Scientist: The target is an Lrp/AsnC family leucine-responsive transcriptional regulator from Motilibacter peucedani, with this sequence: MTCTVPVVPTNPRLTLDRTDGLIVECLQRDARMSIADLARTVSLSSSATAERLRRLLEAGVITGYSAVLSPESLGYQITAFVRVAYPSGTYKPFHDLLDSTPEIVEAHHVTGNECFIVKTLARSMKDLERITGRLATLGSITTHVVYSSPLPRRNLAPAAE

The starting design is an 83-residue minibinder: GDEERKRAFKNLMKLFNAFLDYAEENKNSKKRRKLYEKMKKKMEEVRREMLEEDFPEFFDDEEFQRLAEFFDEMMQEFFRESQ

Modelled complex:
């Protein structure tokens, strides 16, 4: 309902101070850090720290907690990025495919001639053929198998001014 | 640097060999058999160009990139010939 409204935000983002930055830095390294340990690290009382953490969660700065897993340890030996040139029309078939294909761990709608970029895991080349074959029913695909990941993931810091 | 390039090459060769093993078991059409033989020949050429001791002296970045592109092209064509 707000797609035609001017670009001015109607709900300004929470401004993060230095202490908020330290909190999110610590929790990204160890999400199991106790409130007491976190409070000591950021030089606040436990109650003040808990209040800040609650505020960060409510504002959506912290969106959740989860374990980070090794795909290889779970049996996935292949990582691939698949570009899908999806024809114009409804995207329901693409969304249905995503819902039914748990090996696809990321999907992004991008600018340019190719509508979607998908990151998928696969147990083997046979498994990769199965997964990419499903995507190929939706449009022309180009598959790129990852053979090196110099930076698999990095913790986030607030943007610099 | 040099160690990252060596590791990337080893990983590409491992993936290419895994694909060759898959393709050998699944070359069930004339086109797939032709693609398999082309990939097998390319891999034999790569092995022949390597010295016993050192990889970096014998495989420059352009050759590495062409090998990666060749692998992608063969894999995509082979999968397209499924069924």

Where do they meet?

Colleague: On a target surface made of helix residues between M125 and T132, strand residues Q77, I78 and I141 to V145, and the loop from V146 to S148. All structures and binding outcomes here are computed, with no measurement behind them.

The binder's A8, N11, L12 and L15 in helix 1, with F64 in helix 3, surround target Y147. Its F19, Y22, R32 and F79 meet the target helix, while its D72, M75 and Q76 lie along the strand. Each candidate carries mutations in the binder and is compared with the reference, the best design so far.

Scientist: D72E: keep or toss, binding-wise?

Colleague: Keep; predicted binding improves. In helix 3, D72 hydrogen-bonds to target H144. Glutamate retains that bond and also packs against the histidine, probably thanks to its extra methylene. This candidate becomes the reference.

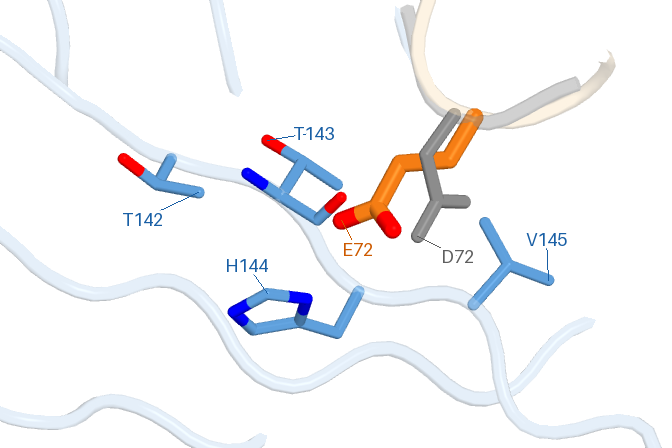
D72E near target T142 to V145, with the old side chain gray, the new one orange and target residues blue. The close-ups each come from a single predicted structure, whose polar contacts are dashed; the text counts only contacts that most of the models share.

Scientist: Should F79L with S82F be considered a downgrade from the reference?

Colleague: Yes, a large predicted downgrade, with no reliable bound arrangement. F79 rests on target L128 and E129, while S82, in the binder's tail, only grazes E129. Leucine may cover too little of that helix, or the new phenylalanine may crowd it.

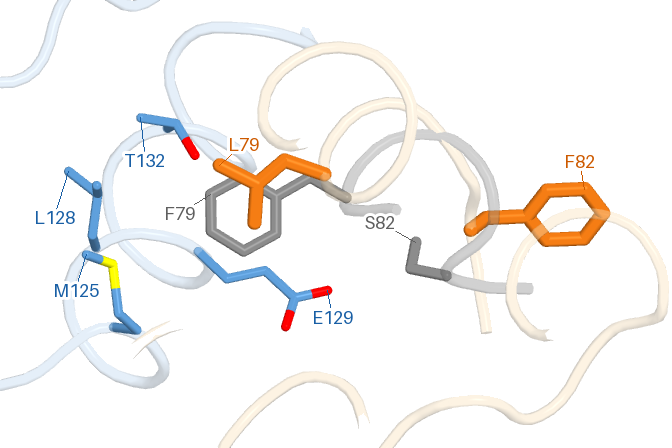
F79L and S82F beside target M125, L128, E129 and T132.

Scientist: Do Y22E, E72Y and F79Y leave the target more firmly bound?

Colleague: No, far less firmly in the prediction, which finds no convincing placement. Y22 lies against target M125 and K126 and hydrogen-bonds to E129, so glutamate there could repel a former partner. But the residues contacting target H144 and L128 change too, leaving the blame uncertain.

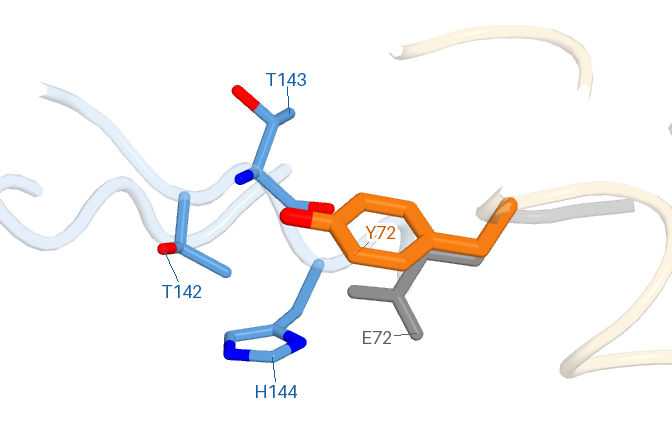
E72Y, laid onto the earlier design's pose, with target T142, T143 and H144.

Scientist: Is the K14R candidate a stronger binder?

Colleague: No, it is predicted to be equivalent. K14 in helix 1 has no steady partner, whereas arginine hydrogen-bonds to the backbone of target Q77. An exposed bond may gain little over bonding to water. The reference keeps lysine.

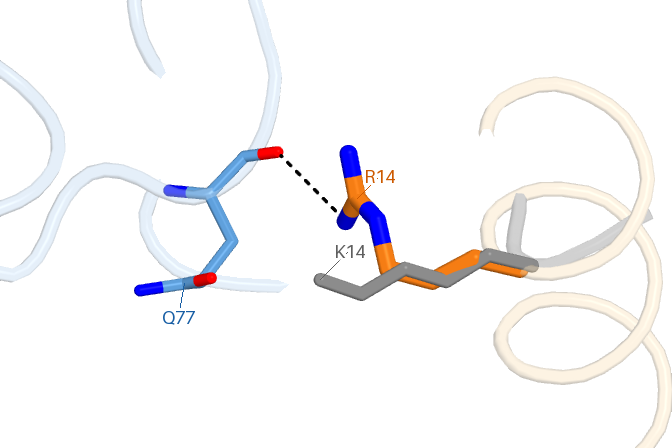
K14R with target Q77.

Scientist: How do A18M and F79I alter recognition of the target?

Colleague: Predicted recognition worsens sharply, and the binding position becomes uncertain. A18 in helix 1 only brushes target M125, while isoleucine removes the ring lying on target L128 and E129. Every candidate lacking F79 has fared badly, which casts suspicion there, though none changes it alone.

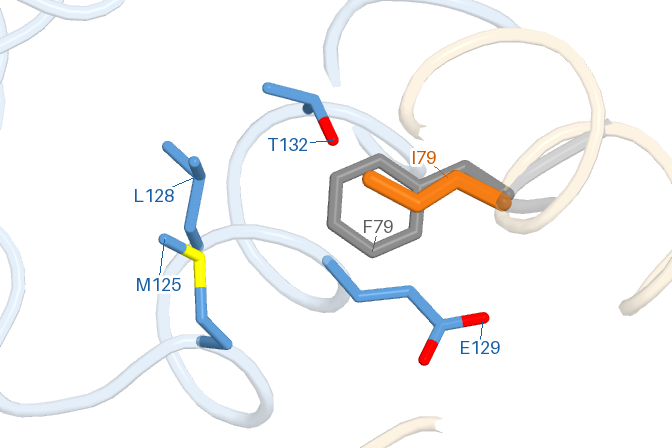
F79I among target M125, L128, E129 and T132.

Scientist: A8Y, L12Q and F71K: keep or toss?

Colleague: Toss; predicted binding is much worse, without a dependable pose. A8 and L12 both press against target Y147, and F71 in helix 3 lightly touches target M125. Tyrosine could crowd the ring, glutamine makes its surroundings more polar, and lysine might disturb the binder's core. Any could be responsible.

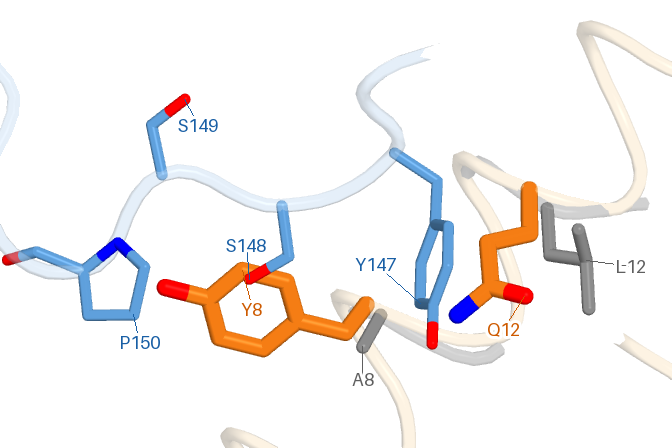
A8Y and L12Q, laid onto the earlier design's pose, with target Y147, S148, S149 and P150.

Scientist: Is R32Y a downgrade?

Colleague: Yes, a severe one by prediction, with no trustworthy docking. R32 reaches from helix 2 to form a salt bridge with target E129, which neutral tyrosine cannot do. As this is the only mutation, the position clearly matters to the model, most likely through its charge.

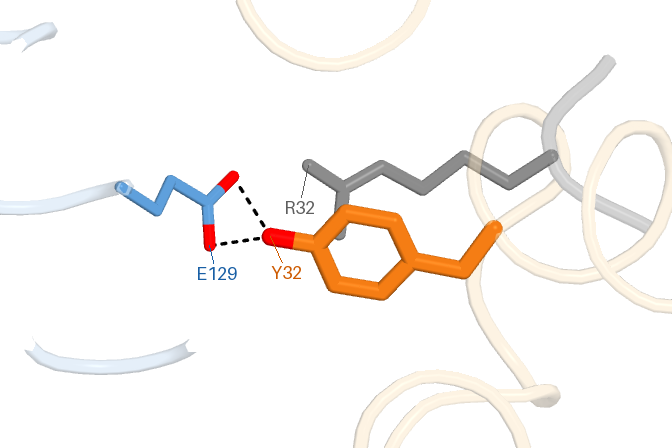
R32Y with target E129.

Scientist: I'm curious whether F64W with M75F holds the target more firmly.

Colleague: No, the modelled hold is far weaker and the pose unresolved. F64 sits against target Y147, and M75 against target T143 and V145. Both replacements are bulkier, so either may overfill its space.

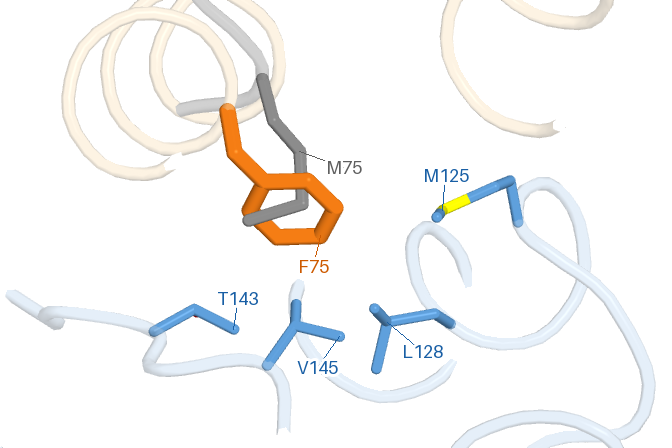
M75F facing target M125, L128, T143 and V145.

Scientist: Does A8Y with Y22M make a stronger binder?

Colleague: No, a much weaker one is predicted, with no credible complex. Tyrosine again replaces the small alanine beside target Y147, while methionine lacks the hydroxyl that Y22 offers target E129. Crowding and a lost hydrogen bond are both plausible causes.

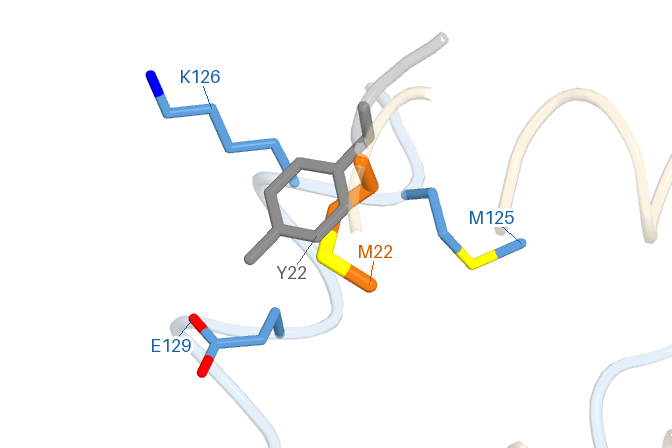
Y22M near target M125, K126 and E129.

Scientist: How does E72Y alone alter recognition?

Colleague: Predicted recognition worsens. Tyrosine packs on target T142 and H144 but loses glutamate's hydrogen bond to the histidine. Binder Q76 also leaves T142, though Y22 gains packing on target E129. Both acidic residues tried at 72 make that bond, and extra packing apparently cannot replace it.

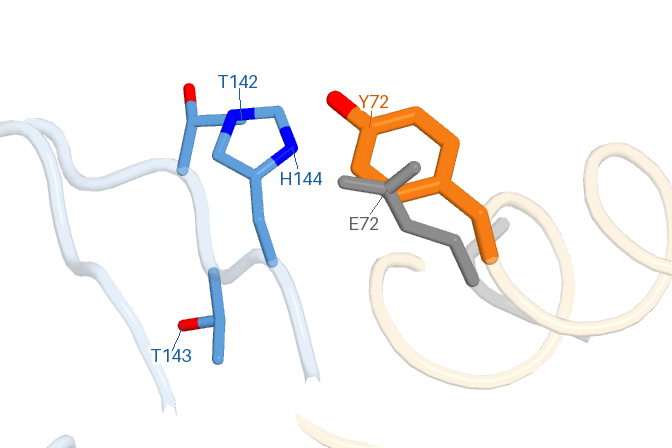
E72Y alongside target T142, T143 and H144.

Scientist: A18M, F64L and M75L: keep or toss?

Colleague: Keep; computed binding improves, and this becomes the reference. M18 reaches target Q77 and I78, which alanine does not. L64 still meets target Y147, and L75 retains T143 while giving up V145. Binder F71 now covers V145, and binder E4 and Y22 gain packing on target P150 and E129, respectively.

No one mutation can take the credit. Still, M18 is evidently acceptable here, which points further toward F79I as the problem in their earlier pairing.

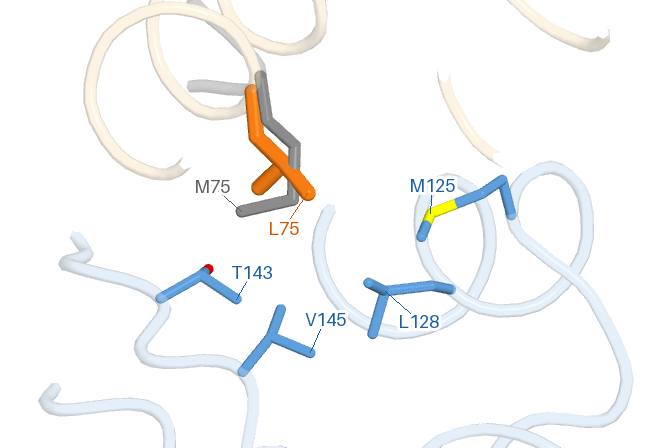
M75L with target M125, L128, T143 and V145.

Scientist: Should F59L with Q76N count as a downgrade?

Colleague: No, a predicted upgrade, and the new reference. Binder loop position 59 has no steady target contact either way. In the previous reference, Q76 packs on target T142 and hydrogen-bonds to the backbone of T143. Asparagine keeps that bond and moves its packing to T143. The shorter amide may fit the strand more neatly, although F59L could contribute indirectly.

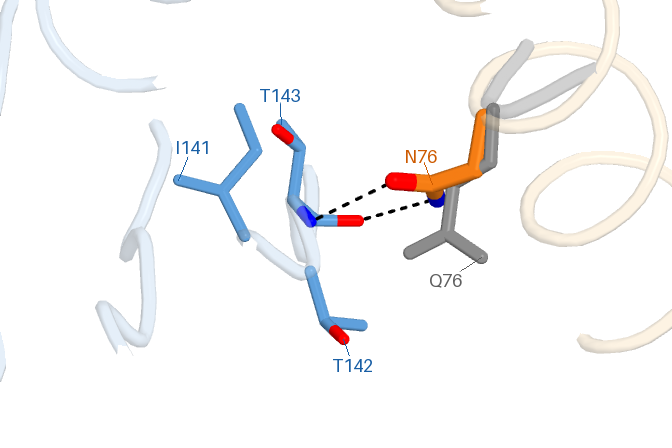
Q76N next to target I141, T142 and T143.

Scientist: Does E69Q leave the target more firmly bound?

Colleague: No, about as firmly in the model. Neither side chain at this helix 3 position makes lasting contact with the target, so removing the charge seems to matter little. The reference stands.

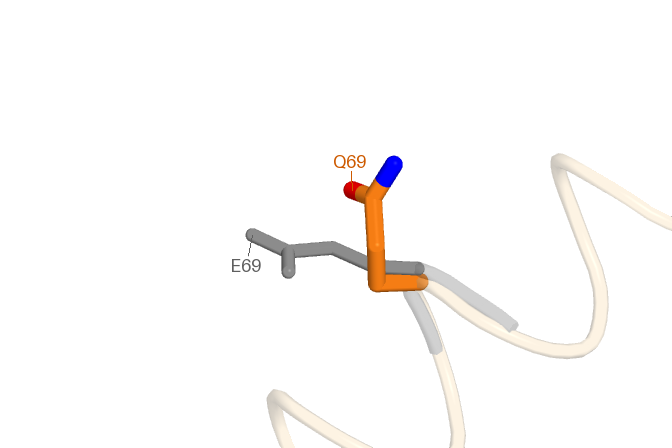
E69Q, with no target residue close enough to draw.

Scientist: Is the candidate with K14R, L67I and E69Q a stronger binder?

Colleague: No, its predicted strength is equivalent. Arginine again bonds to the backbone of target Q77 without evident benefit, and helix 3 positions 67 and 69 have no steady partner before or after. None of these is carried forward.

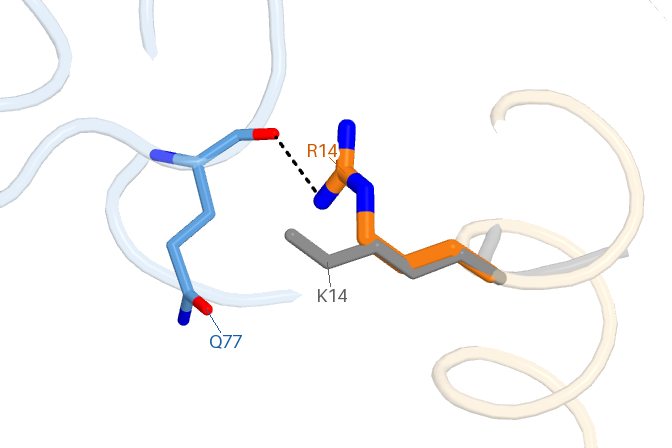
K14R beside target Q77.

Scientist: How do L15V, N76L and S82Y affect recognition?

Colleague: Predicted recognition worsens greatly. L15 spans target V145 and Y147, but the shorter valine reaches only V145. L76 cannot make the side-chain hydrogen bond to target T143 and merely skims I141. Y82 gives up serine's faint touch on target E129. The first two losses look likelier to matter, but cannot be separated.

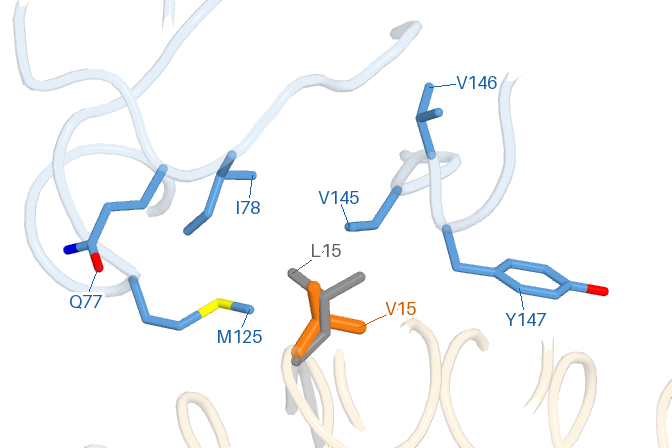
L15V amid target Q77, I78, M125, V145, V146 and Y147.

Scientist: L12I, N76D and S82D: keep or toss?

Colleague: Toss; expected binding falls steeply. I12 still packs on target Y147, and D82 has no steady contact. D76 loses the bond to target T143 and only grazes that residue and T142. Aspartate resembles asparagine in size but lacks its donor group, which may explain the loss. The added negative charge at 82, near target E129, could also hurt.

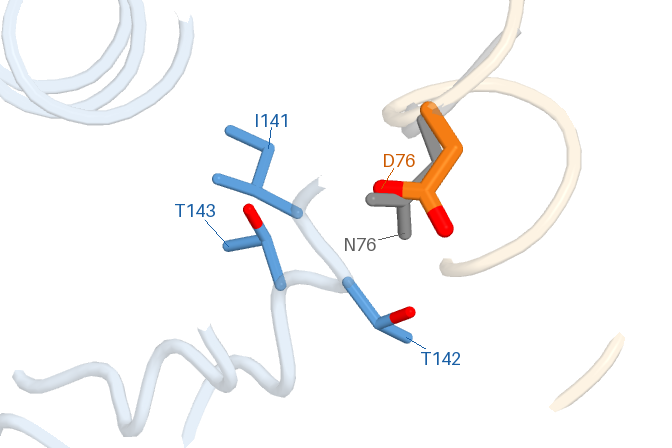
N76D with target I141, T142 and T143.

Scientist: Is L12I with L75N a downgrade?

Colleague: Yes, the prediction makes it a downgrade. I12 preserves the contact with target Y147. In the current reference, L75 packs on target M125 and T143, whereas asparagine makes only glancing contacts with those, L128 and V145. Binder F71 picks up M125, apparently without compensating. A polar amide probably suits this largely hydrophobic patch poorly, though L12I may share the blame.

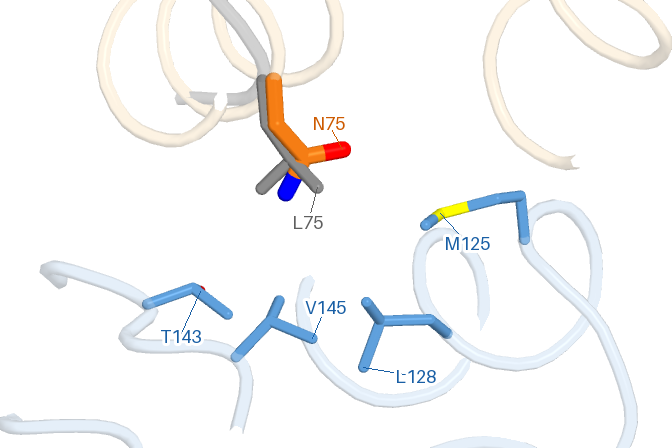
L75N opposite target M125, L128, T143 and V145.

Scientist: Do K14R and D60T leave the target more firmly bound?

Colleague: No, just as firmly, by prediction. This time arginine only brushes target Q77, and binder loop position 60 has no steady contact with either side chain. The reference is unchanged.

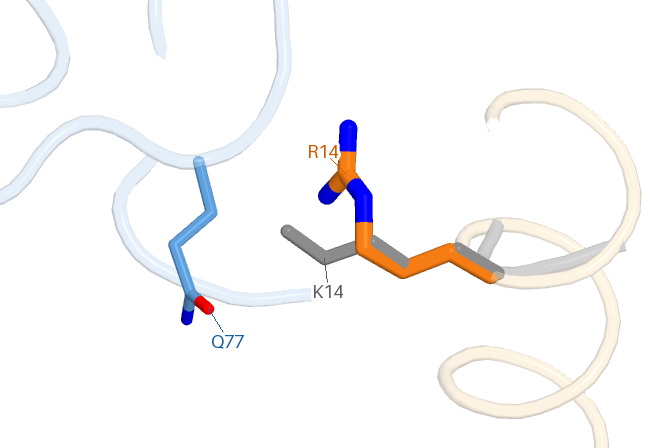
K14R near target Q77.

Scientist: Which design comes out best overall?

Colleague: The one carrying A18M, F59L, F64L, E72 in place of D72, M75L and Q76N. It is predicted to bind far better than the start, with a confidently modelled interface: GDEERKRAFKNLMKLFNMFLDYAEENKNSKKRRKLYEKMKKKMEEVRREMLEEDFPEFLDDEELQRLAEFFEEMLNEFFRESQ

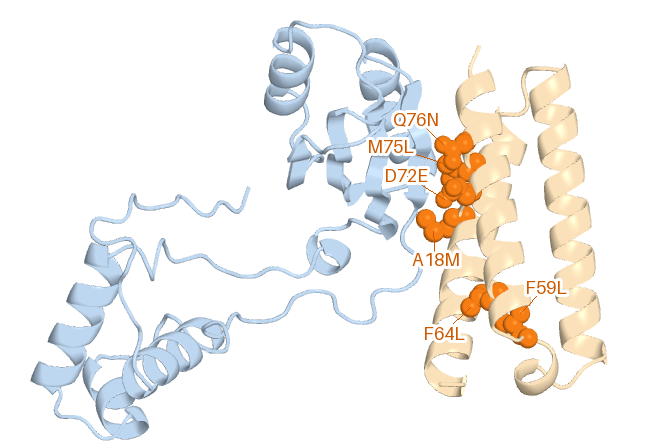
The whole final complex, with the target pale blue, the binder pale orange and side chains that differ from the start as orange spheres.

Scientist: So what does this target want from a binder?

Colleague: The predictions favor a close, mostly nonpolar fit around target Y147, supplied by binder A8, L12, L15, L64 and A68, with N11 bonding to its backbone. On the target helix, they favor a positive R32 and the hydroxyl of Y22 facing E129, with the rings of F19 on M125 and F79 on L128 and E129.

Along the target strands, they favor glutamate at binder position 72 for H144, a short amide at 76 for the T143 backbone, and hydrophobic side chains at 18, 71 and 75 for I78, V145 and M125.

They argue most directly against tyrosine at binder positions 32 or 72. From combined mutations, and so less certainly, they discourage replacing Y22 or F79, adding bulk at 8, 64 or 75, shortening L15, making 75 polar, or removing the donor at 76. The mutations tried at 14, 60, 67 and 69 make little predicted difference, even when one adds a hydrogen bond.